# Mutating a nanobody against a Bacillota flavodoxin-like protein

Target, a flavodoxin-like domain-containing protein from a Bacillota bacterium (possibly one domain of it): MRALILYSSTGKLDELVKGLESGLRSVGYDVQLMEAAAALSTPAVSAGRYDLICVGSPAEGLFGGSIAADVNAAIKHFSRLQGRPCAAFVKARLIGSSRSLRTLMEAMESQGAWVQDFAAVGTPADAYRLGRRLQSVQQL

Starting binder, a 116-residue nanobody (VHH): QVQLVESGGGLVQPRGSLRLSCAASGFTFDIYMMSWYRQAPGKEREMVSTILIFLGRTNYSDSVKGRFTISRDNAKNTVYLHMNSLKPEDTAVYYCNAKVLGGSPWGQGTQVTVSS

In silico complex, binder last:
Amino acid sequence: MRALILYSSTGKLDELVKGLESGLRSVGYDVQLMEAAAALSTPAVSAGRYDLICVGSPAEGLFGGSIAADVNAAIKHFSRLQGRPCAAFVKARLIGSSRSLRTLMEAMESQGAWVQDFAAVGTPADAYRLGRRLQSVQQL
Amino acid sequence: QVQLVESGGGLVQPRGSLRLSCAASGFTFDIYMMSWYRQAPGKEREMVSTILIFLGRTNYSDSVKGRFTISRDNAKNTVYLHMNSLKPEDTAVYYCNAKVLGGSPWGQGTQVTVSS
Repeated sequence: MRALILYSSTGKLDELVKGLESGLRSVGYDVQLMEAAAALSTPAVSAGRYDLICVGSPAEGLFGGSIAADVNAAIKHFSRLQGRPCAAFVKARLIGSSRSLRTLMEAMESQGAWVQDFAAVGTPADAYRLGRRLQSVQQL
Repeated sequence: QVQLVESGGGLVQPRGSLRLSCAASGFTFDIYMMSWYRQAPGKEREMVSTILIFLGRTNYSDSVKGRFTISRDNAKNTVYLHMNSLKPEDTAVYYCNAKVLGGSPWGQGTQVTVSS
């Protein structure tokens, strides 16, 4: 089974993404990482190659509620998101993680993605647990 | 903490209809998503349908799309699965799942049997 982790290039997400990758690999995924900037500079990116797409953003905005512009644009850039199993994660912060997570899930669902799980992750261990939990998403 | 109780399972004839209910109690305002899963004998549990609470957005597996409808009663903290045009292959234990930021509780399940 193949998983993609698509994440903001600006949010300092690298350690969280490594935790998520480790969790996904531990439950049998082959994992590809893609920064949003790389996705946007690639003429054709398709979600159809993946059984699961995890999308990650920092929580932005004075009180939260925004997601990084690069990942928001990258979601719209992907083709074949309709019906694709997905998960959403945001880098946790003291205030506003919940609002930003809802914004991320809405952006994904507006492109037809099927969001099946989510988390606000503060540590690589939190991200690892999300990755392990995603084993059940791929029961087709 | 959220507790889930399913009901409404039973024996039904092919092409029949059935409505499952999932009553949620506890900190229900923390629920982001409610889902129905099913597990047939000797098979792995599979996702059937989801409702993303804050958007009202519903999604369905291809195997049930057009036949099953998930809905929510805003006043009762209850999610329904309306199952129409039932087939023998829909025979399974149906489980309700809720997703909150800190957990993903399950109900105990309700049996649906579609006679052949």

The site on the target combined a helical face (Ser98, Arg102, Met105, Glu106, Glu109), a loop (Trp114, Val115, Gln116) and a strand (Asp117, Phe118). The binder's CDR2 lay against the helix and Trp114, while CDR1 and CDR3 met around Phe118. Numbering runs sequentially along each chain and follows no antibody scheme.

All structures and binding changes here were predicted by computer, and none was measured. At each step, a script mutated the running best, and the variant was compared with that design.

## 1. Leu52→Gln

The Leu52→Gln variant was predicted to be strongly destabilizing for binding. Leu52, in CDR2, had rested against the target's Met105 and Glu109, and with glutamine the binder could not be placed reliably. A polar amide is probably a poor partner for methionine, since covering it costs hydrogen bonds to water. The starting design remained the running best.

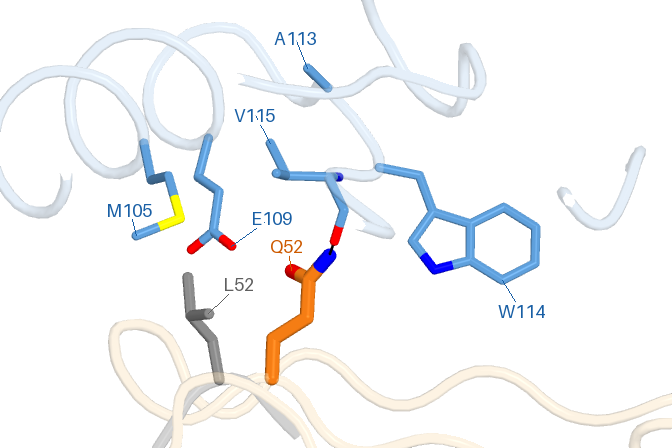
Leu52→Gln near the target's Met105, Glu109 and Val115, with the old side chain gray, the new one orange and target residues blue. Only one of the repeated predictions is pictured each time, with dashes for its possible hydrogen bonds; a bond that most other predictions lack is treated as absent in the text.

## 2. Thr50→Leu

With Thr50→Leu, the complex was expected to be far less stable. Thr50, in CDR2, had both touched the target's Trp114 and hydrogen-bonded to it. The variant had no dependable binding pose. Leucine is larger and lacks a hydroxyl, so it may have crowded the tryptophan while giving up the bond. The mutation was dropped.

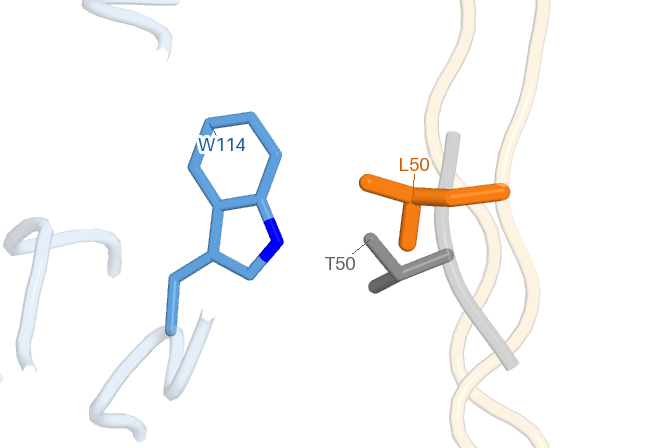
Thr50→Leu beside the target's Trp114.

## 3. Gly103→Arg

One would expect the Gly103→Arg variant to bind more tightly than the running best. Neither residue at this CDR3 position kept a steady contact with the target, so the contacts did not explain the gain. Replacing glycine might have limited the loop's flexibility. The variant became the running best.

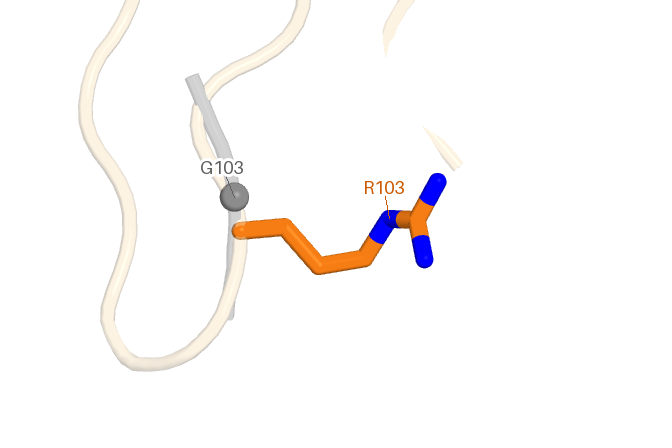
Gly103→Arg, with no target residue close enough to be drawn.

## 4. Ile53→Met

For the binder carrying Ile53→Met, the predicted association was heavily disfavored. Ile53 had made no lasting contact with the target, yet the modelled pose became uncertain without it. It sat in CDR2 between two contact residues, Leu52 and Phe54, and its branched side chain may have supported them better than flexible methionine could. Ile53 stayed.

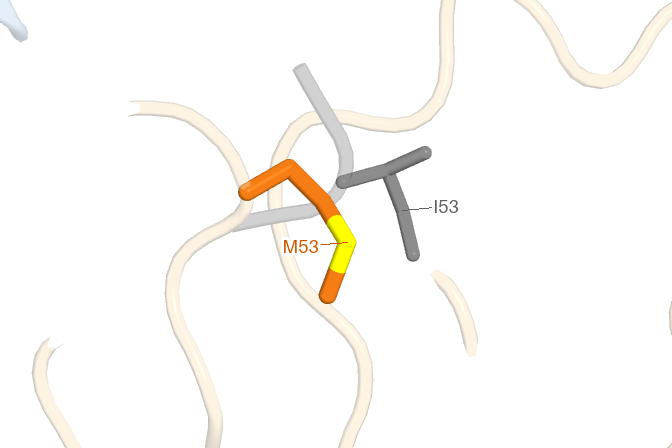
Ile53→Met, with no target residue within drawing range.

## 5. Val100→Thr

Val100→Thr yielded a binder predicted to grip the target more firmly. Both residues at this CDR3 position only grazed the target's Phe118. Threonine has nearly the shape of valine, with a hydroxyl in place of one methyl, but no new contact accounted for the improvement. The running best now carried Thr100 and Arg103.

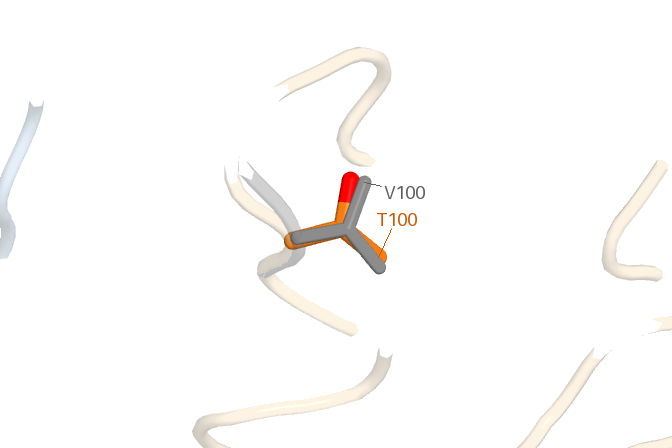
Val100→Thr, shown with no target residue nearby.

## 6. Leu55→Asp

The Leu55→Asp variant probably bound much less strongly, according to the model. Leu55, in CDR2, had lain against the target's Glu106, and the variant found no convincing pose. Glutamate has a short hydrocarbon stem on which leucine can rest. Aspartate offered less nonpolar surface and would also have brought a like charge close. It was not kept.

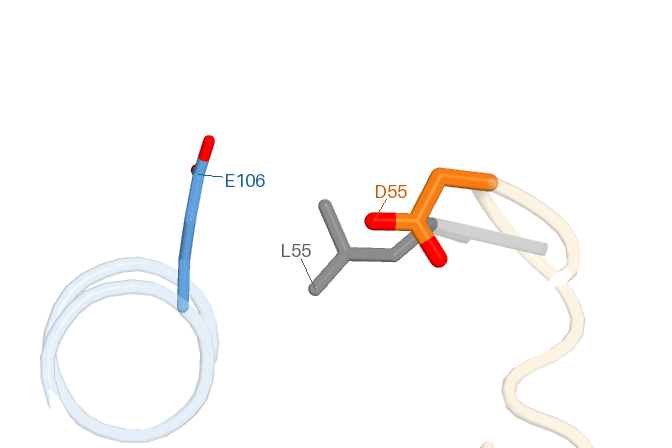
Leu55→Asp beside the target's Glu106, with the variant laid onto the earlier design's pose.

## 7. Asn59→Glu

Asn59→Glu was computed to destabilize binding severely. Asn59, in CDR2, had hydrogen-bonded to the target's Glu109 and leaned on Trp114. With glutamate, no trustworthy complex emerged. An amide can donate a hydrogen bond to a carboxylate, whereas a second carboxylate normally cannot and would be expected to repel it. Asn59 was retained.

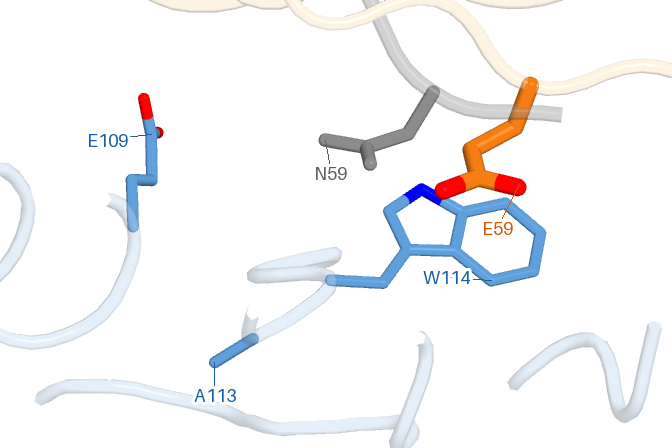
Asn59→Glu near the target's Glu109, Ala113 and Trp114.

## 8. Leu55→Gly

Once the binder acquired Leu55→Gly, the modelled complex was far less stable. Glycine left no side chain to cover the target's Glu106, and the binder's placement again became unreliable. Since glycine is uncharged, repulsion could not be the whole story at this position. Leucine's own packing, or its influence on loop shape, probably mattered. The running best was unchanged.

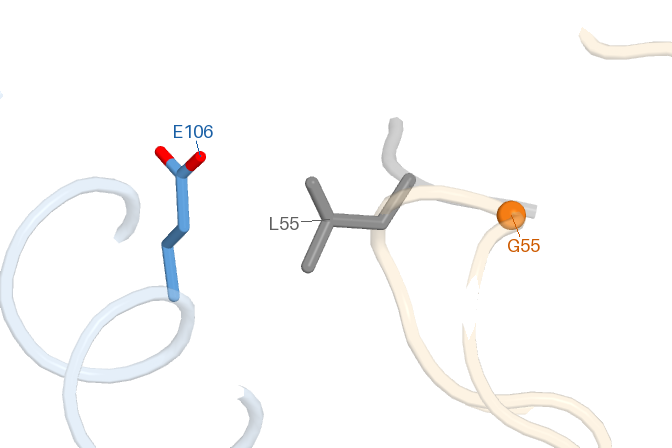
Leu55→Gly next to the target's Glu106.

## 9. Thr50→Arg/Leu52→Val/Phe54→Leu/Arg57→His

One would expect the Thr50→Arg/Leu52→Val/Phe54→Leu/Arg57→His variant to bind much more weakly. These CDR2 residues had spanned much of the site: Thr50 met the target's Trp114, Leu52 met Met105 and Glu109, Phe54 met Arg102 and Met105, and Arg57 met Glu109.

The variant had no well-defined pose. It put a long, charged side chain into threonine's small space and shortened the other three, so both crowding and lost packing were plausible. No single mutation could be blamed, and all were discarded.

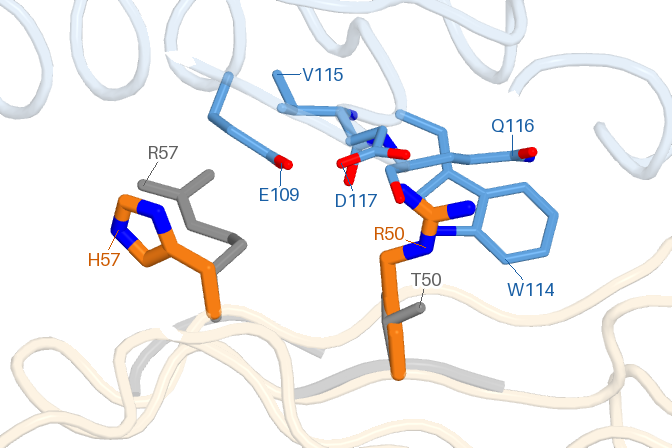
Arg57→His and Thr50→Arg near the target's Glu109, Trp114 and Gln116, with the variant laid onto the earlier design's pose.

## 10. Tyr32→Ser/Phe54→Tyr/Asn59→Ser/Leu101→Ala

For the binder carrying Tyr32→Ser/Phe54→Tyr/Asn59→Ser/Leu101→Ala, association was predicted to be far less favorable. Tyr32, in CDR1, had hydrogen-bonded to the target's Ser98 and covered Arg102, Met105 and Phe118. The binder's Leu101, in CDR3, had also touched Ser98 and Phe118.

Shrinking both probably stripped much of the cover from that patch. Meanwhile, position 54 gained a hydroxyl near the target's Arg102 and Met105, and position 59 lost the amide that had bonded to Glu109. The variant could not be positioned with confidence, and the causes could not be separated. It was set aside.

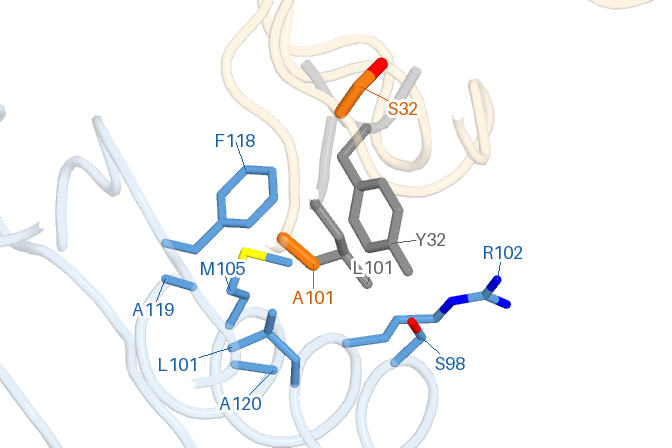
The binder's Leu101→Ala and Tyr32→Ser near the target's Ser98, Arg102, Met105 and Phe118.

## 11. Asn59→Ile

Asn59→Ile gave a binder with a much looser predicted grip, and its pose was uncertain. Isoleucine could in principle pack against the target's Trp114, but its side chain cannot hydrogen-bond to Glu109. Together with step 7, this suggested that the position needed a hydrogen-bond donor, which neither replacement supplied. Asn59 stayed.

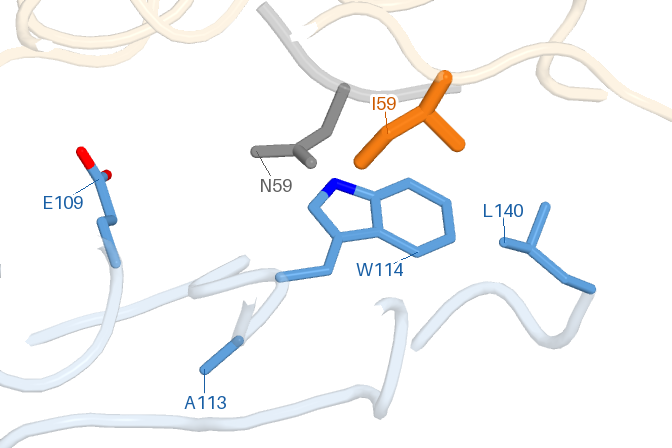
Asn59→Ile near the target's Glu109, Ala113 and Trp114.

## 12. Leu55→Pro

In the prediction, the Leu55→Pro variant bound far less strongly. Proline made no steady contact where leucine had met the target's Glu106. The binder's neighboring Phe54 also lost its packing on Arg102 and Met105, and Tyr32 lost its hydrogen bond to Ser98. Proline restricts the backbone and may have reshaped CDR2, spreading the damage beyond one side chain. The mutation was rejected.

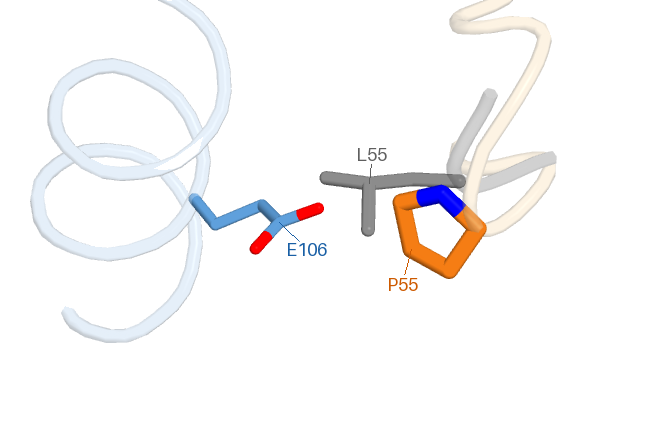
Leu55→Pro beside the target's Glu106.

## 13. Thr50→Glu

The model rated Thr50→Glu as highly destabilizing for binding and gave it no reliable pose. Glutamate can accept a hydrogen bond, but it is longer than threonine and costly to shield from water. With both leucine and glutamate faring badly, the space beside the target's Trp114 appeared to suit a small, neutral, polar residue. Thr50 was kept.

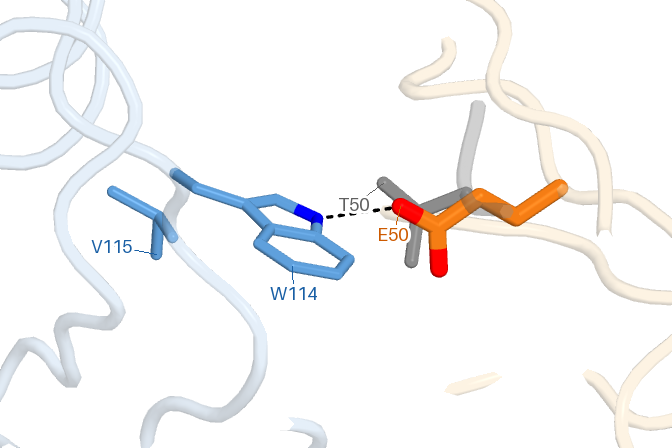
Thr50→Glu near the target's Trp114 and Val115.

## 14. Thr100→Ala

With Thr100→Ala, the complex was expected to be about as stable as before. Alanine brushed the target's Phe118 just as threonine had. The hydrogen bond from the binder's Tyr32 to Ser98 disappeared without evident cost.

This result argued against threonine's hydroxyl as the source of the gain in step 5. Removing some of valine's nonpolar bulk may have mattered more, although the contacts did not show why. The running best kept Thr100.

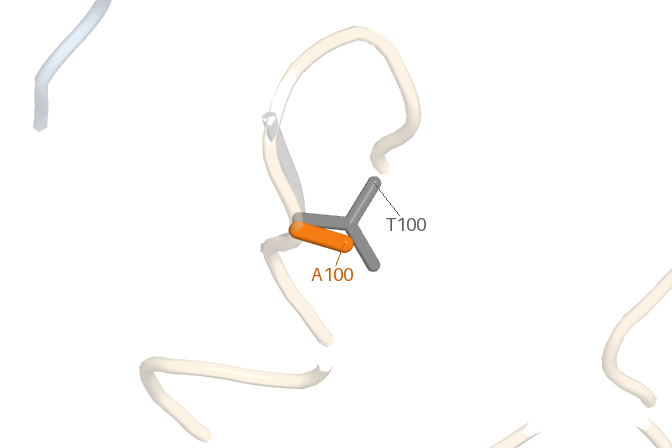
Thr100→Ala, with no target residue near enough to appear.

## 15. Met33→Leu/Leu52→Met/Gly56→Asp/Ser104→Asn

One would expect the Met33→Leu/Leu52→Met/Gly56→Asp/Ser104→Asn variant to bind more tightly than the running best. In CDR1, Leu33 kept methionine's contacts with the target's Gln116 and Phe118 but gave up Val115. In CDR2, Met52 picked up Val115, stayed on Met105 and left Glu109. Unlike the glutamine in step 1, methionine kept this position nonpolar, which probably suited those partners.

Asp56, like the glycine before it, made no steady contact. Asn104, in CDR3, lightly touched the target's Arg133, where serine had made no lasting contact. The binder's Tyr32 again lost its bond to Ser98. Repacking around Val115 was a plausible source of the gain, but no mutation was tested alone. The whole set was carried forward as the running best.

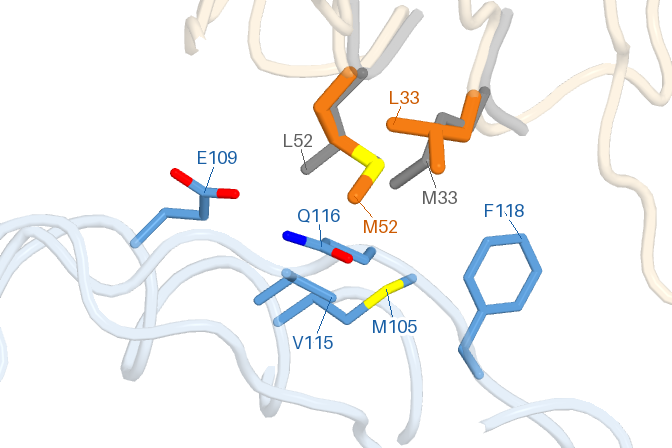
Met33→Leu and Leu52→Met near the target's Met105, Val115, Gln116 and Phe118.

## 16. Tyr32→Trp/Leu33→Gly/Phe54→Pro/Leu55→Asp

For the binder carrying Tyr32→Trp/Leu33→Gly/Phe54→Pro/Leu55→Asp, the computed association was strongly disfavored, and no credible pose remained. Tryptophan added bulk where Tyr32 had fitted against the target's Arg102, Met105 and Phe118. Glycine removed the side chain that had met Gln116 and Phe118, and proline removed an aromatic ring from Arg102 and Met105.

Leu55 by now touched both Glu106 and Glu109 on the target, and aspartate there had already fared badly alone. It might have been enough to explain the loss, so the other mutations could not be judged individually. None was kept.

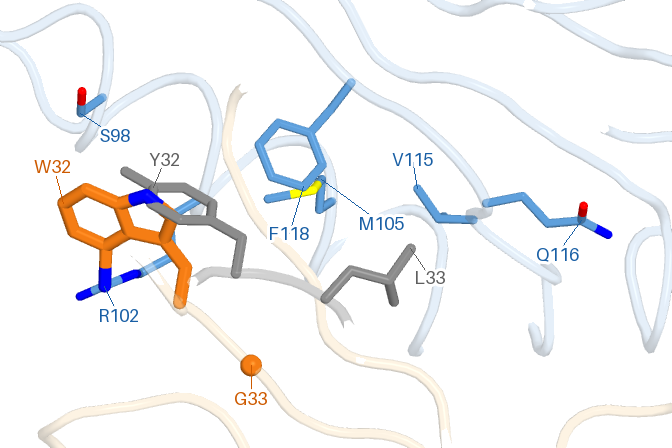
Tyr32→Trp and Leu33→Gly near the target's Arg102, Met105, Gln116 and Phe118.

## 17. Leu55→Tyr/Arg57→Gln/Asn59→Val/Leu101→Trp

Leu55→Tyr/Arg57→Gln/Asn59→Val/Leu101→Trp produced a binder predicted to hold the target far less firmly. Arg57 had packed against the target's Glu109 and hydrogen-bonded to its backbone, while Asn59 had bonded to the same residue. Glutamine removed the positive charge and valine the amide, probably weakening this anchor.

The larger rings at binder positions 55 and 101 may also have crowded the target, near Glu106 and Phe118 respectively. Without a dependable pose or separate tests, these remained possibilities. The running best stood.

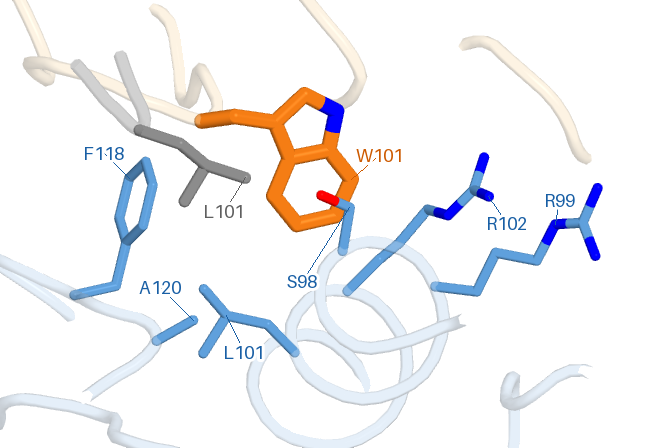
The binder's Leu101→Trp near the target's Ser98, Arg102 and Phe118.

## The best design and what the target wants

The best design came from step 15: QVQLVESGGGLVQPRGSLRLSCAASGFTFDIYLMSWYRQAPGKEREMVSTIMIFLDRTNYSDSVKGRFTISRDNAKNTVYLHMNSLKPEDTAVYYCNAKTLGRNPWGQGTQVTVSS

It differed from the start by Met33→Leu/Leu52→Met/Gly56→Asp/Val100→Thr/Gly103→Arg/Ser104→Asn. Its predicted binding was far better than that of the starting nanobody, and its interface was modelled with confidence.

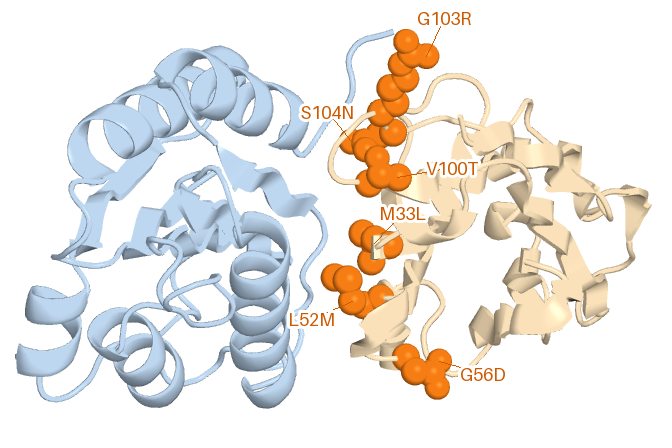
The whole final complex, with the target pale blue, the binder pale orange and the side chains that differ from the start as orange spheres.

The predictions favored a closely fitted CDR2, with polar residues toward the target's Trp114 and Glu109 and nonpolar ones along the helix. Position 50 appeared to need a small hydrogen-bonding side chain such as threonine, and position 59 a neutral donor such as asparagine. Leucine or methionine suited position 52 beside Met105, and leucine suited position 55 over Glu106. Isoleucine was favored at position 53, despite making no steady contact.

The best design also kept Phe54 on the target's Arg102 and Met105, and Arg57 on Glu109. The binder's Tyr32, Leu33, Lys99 and Leu101 surrounded Phe118, while framework residues Met47 and Ser61 touched Trp114. None of these was mutated alone, so their individual requirements were less certain. The hydrogen bond from Tyr32 to Ser98 appeared dispensable.

The predictions argued against acidic residues at binder positions 50, 55 and 59, a polar amide at 52, glycine or proline at 55, and nonpolar replacements for Thr50 or Asn59. They favored conserving the chemistry of that core and exploring the edge of the interface in CDR3, where threonine or alanine at 100 and arginine at 103 did well.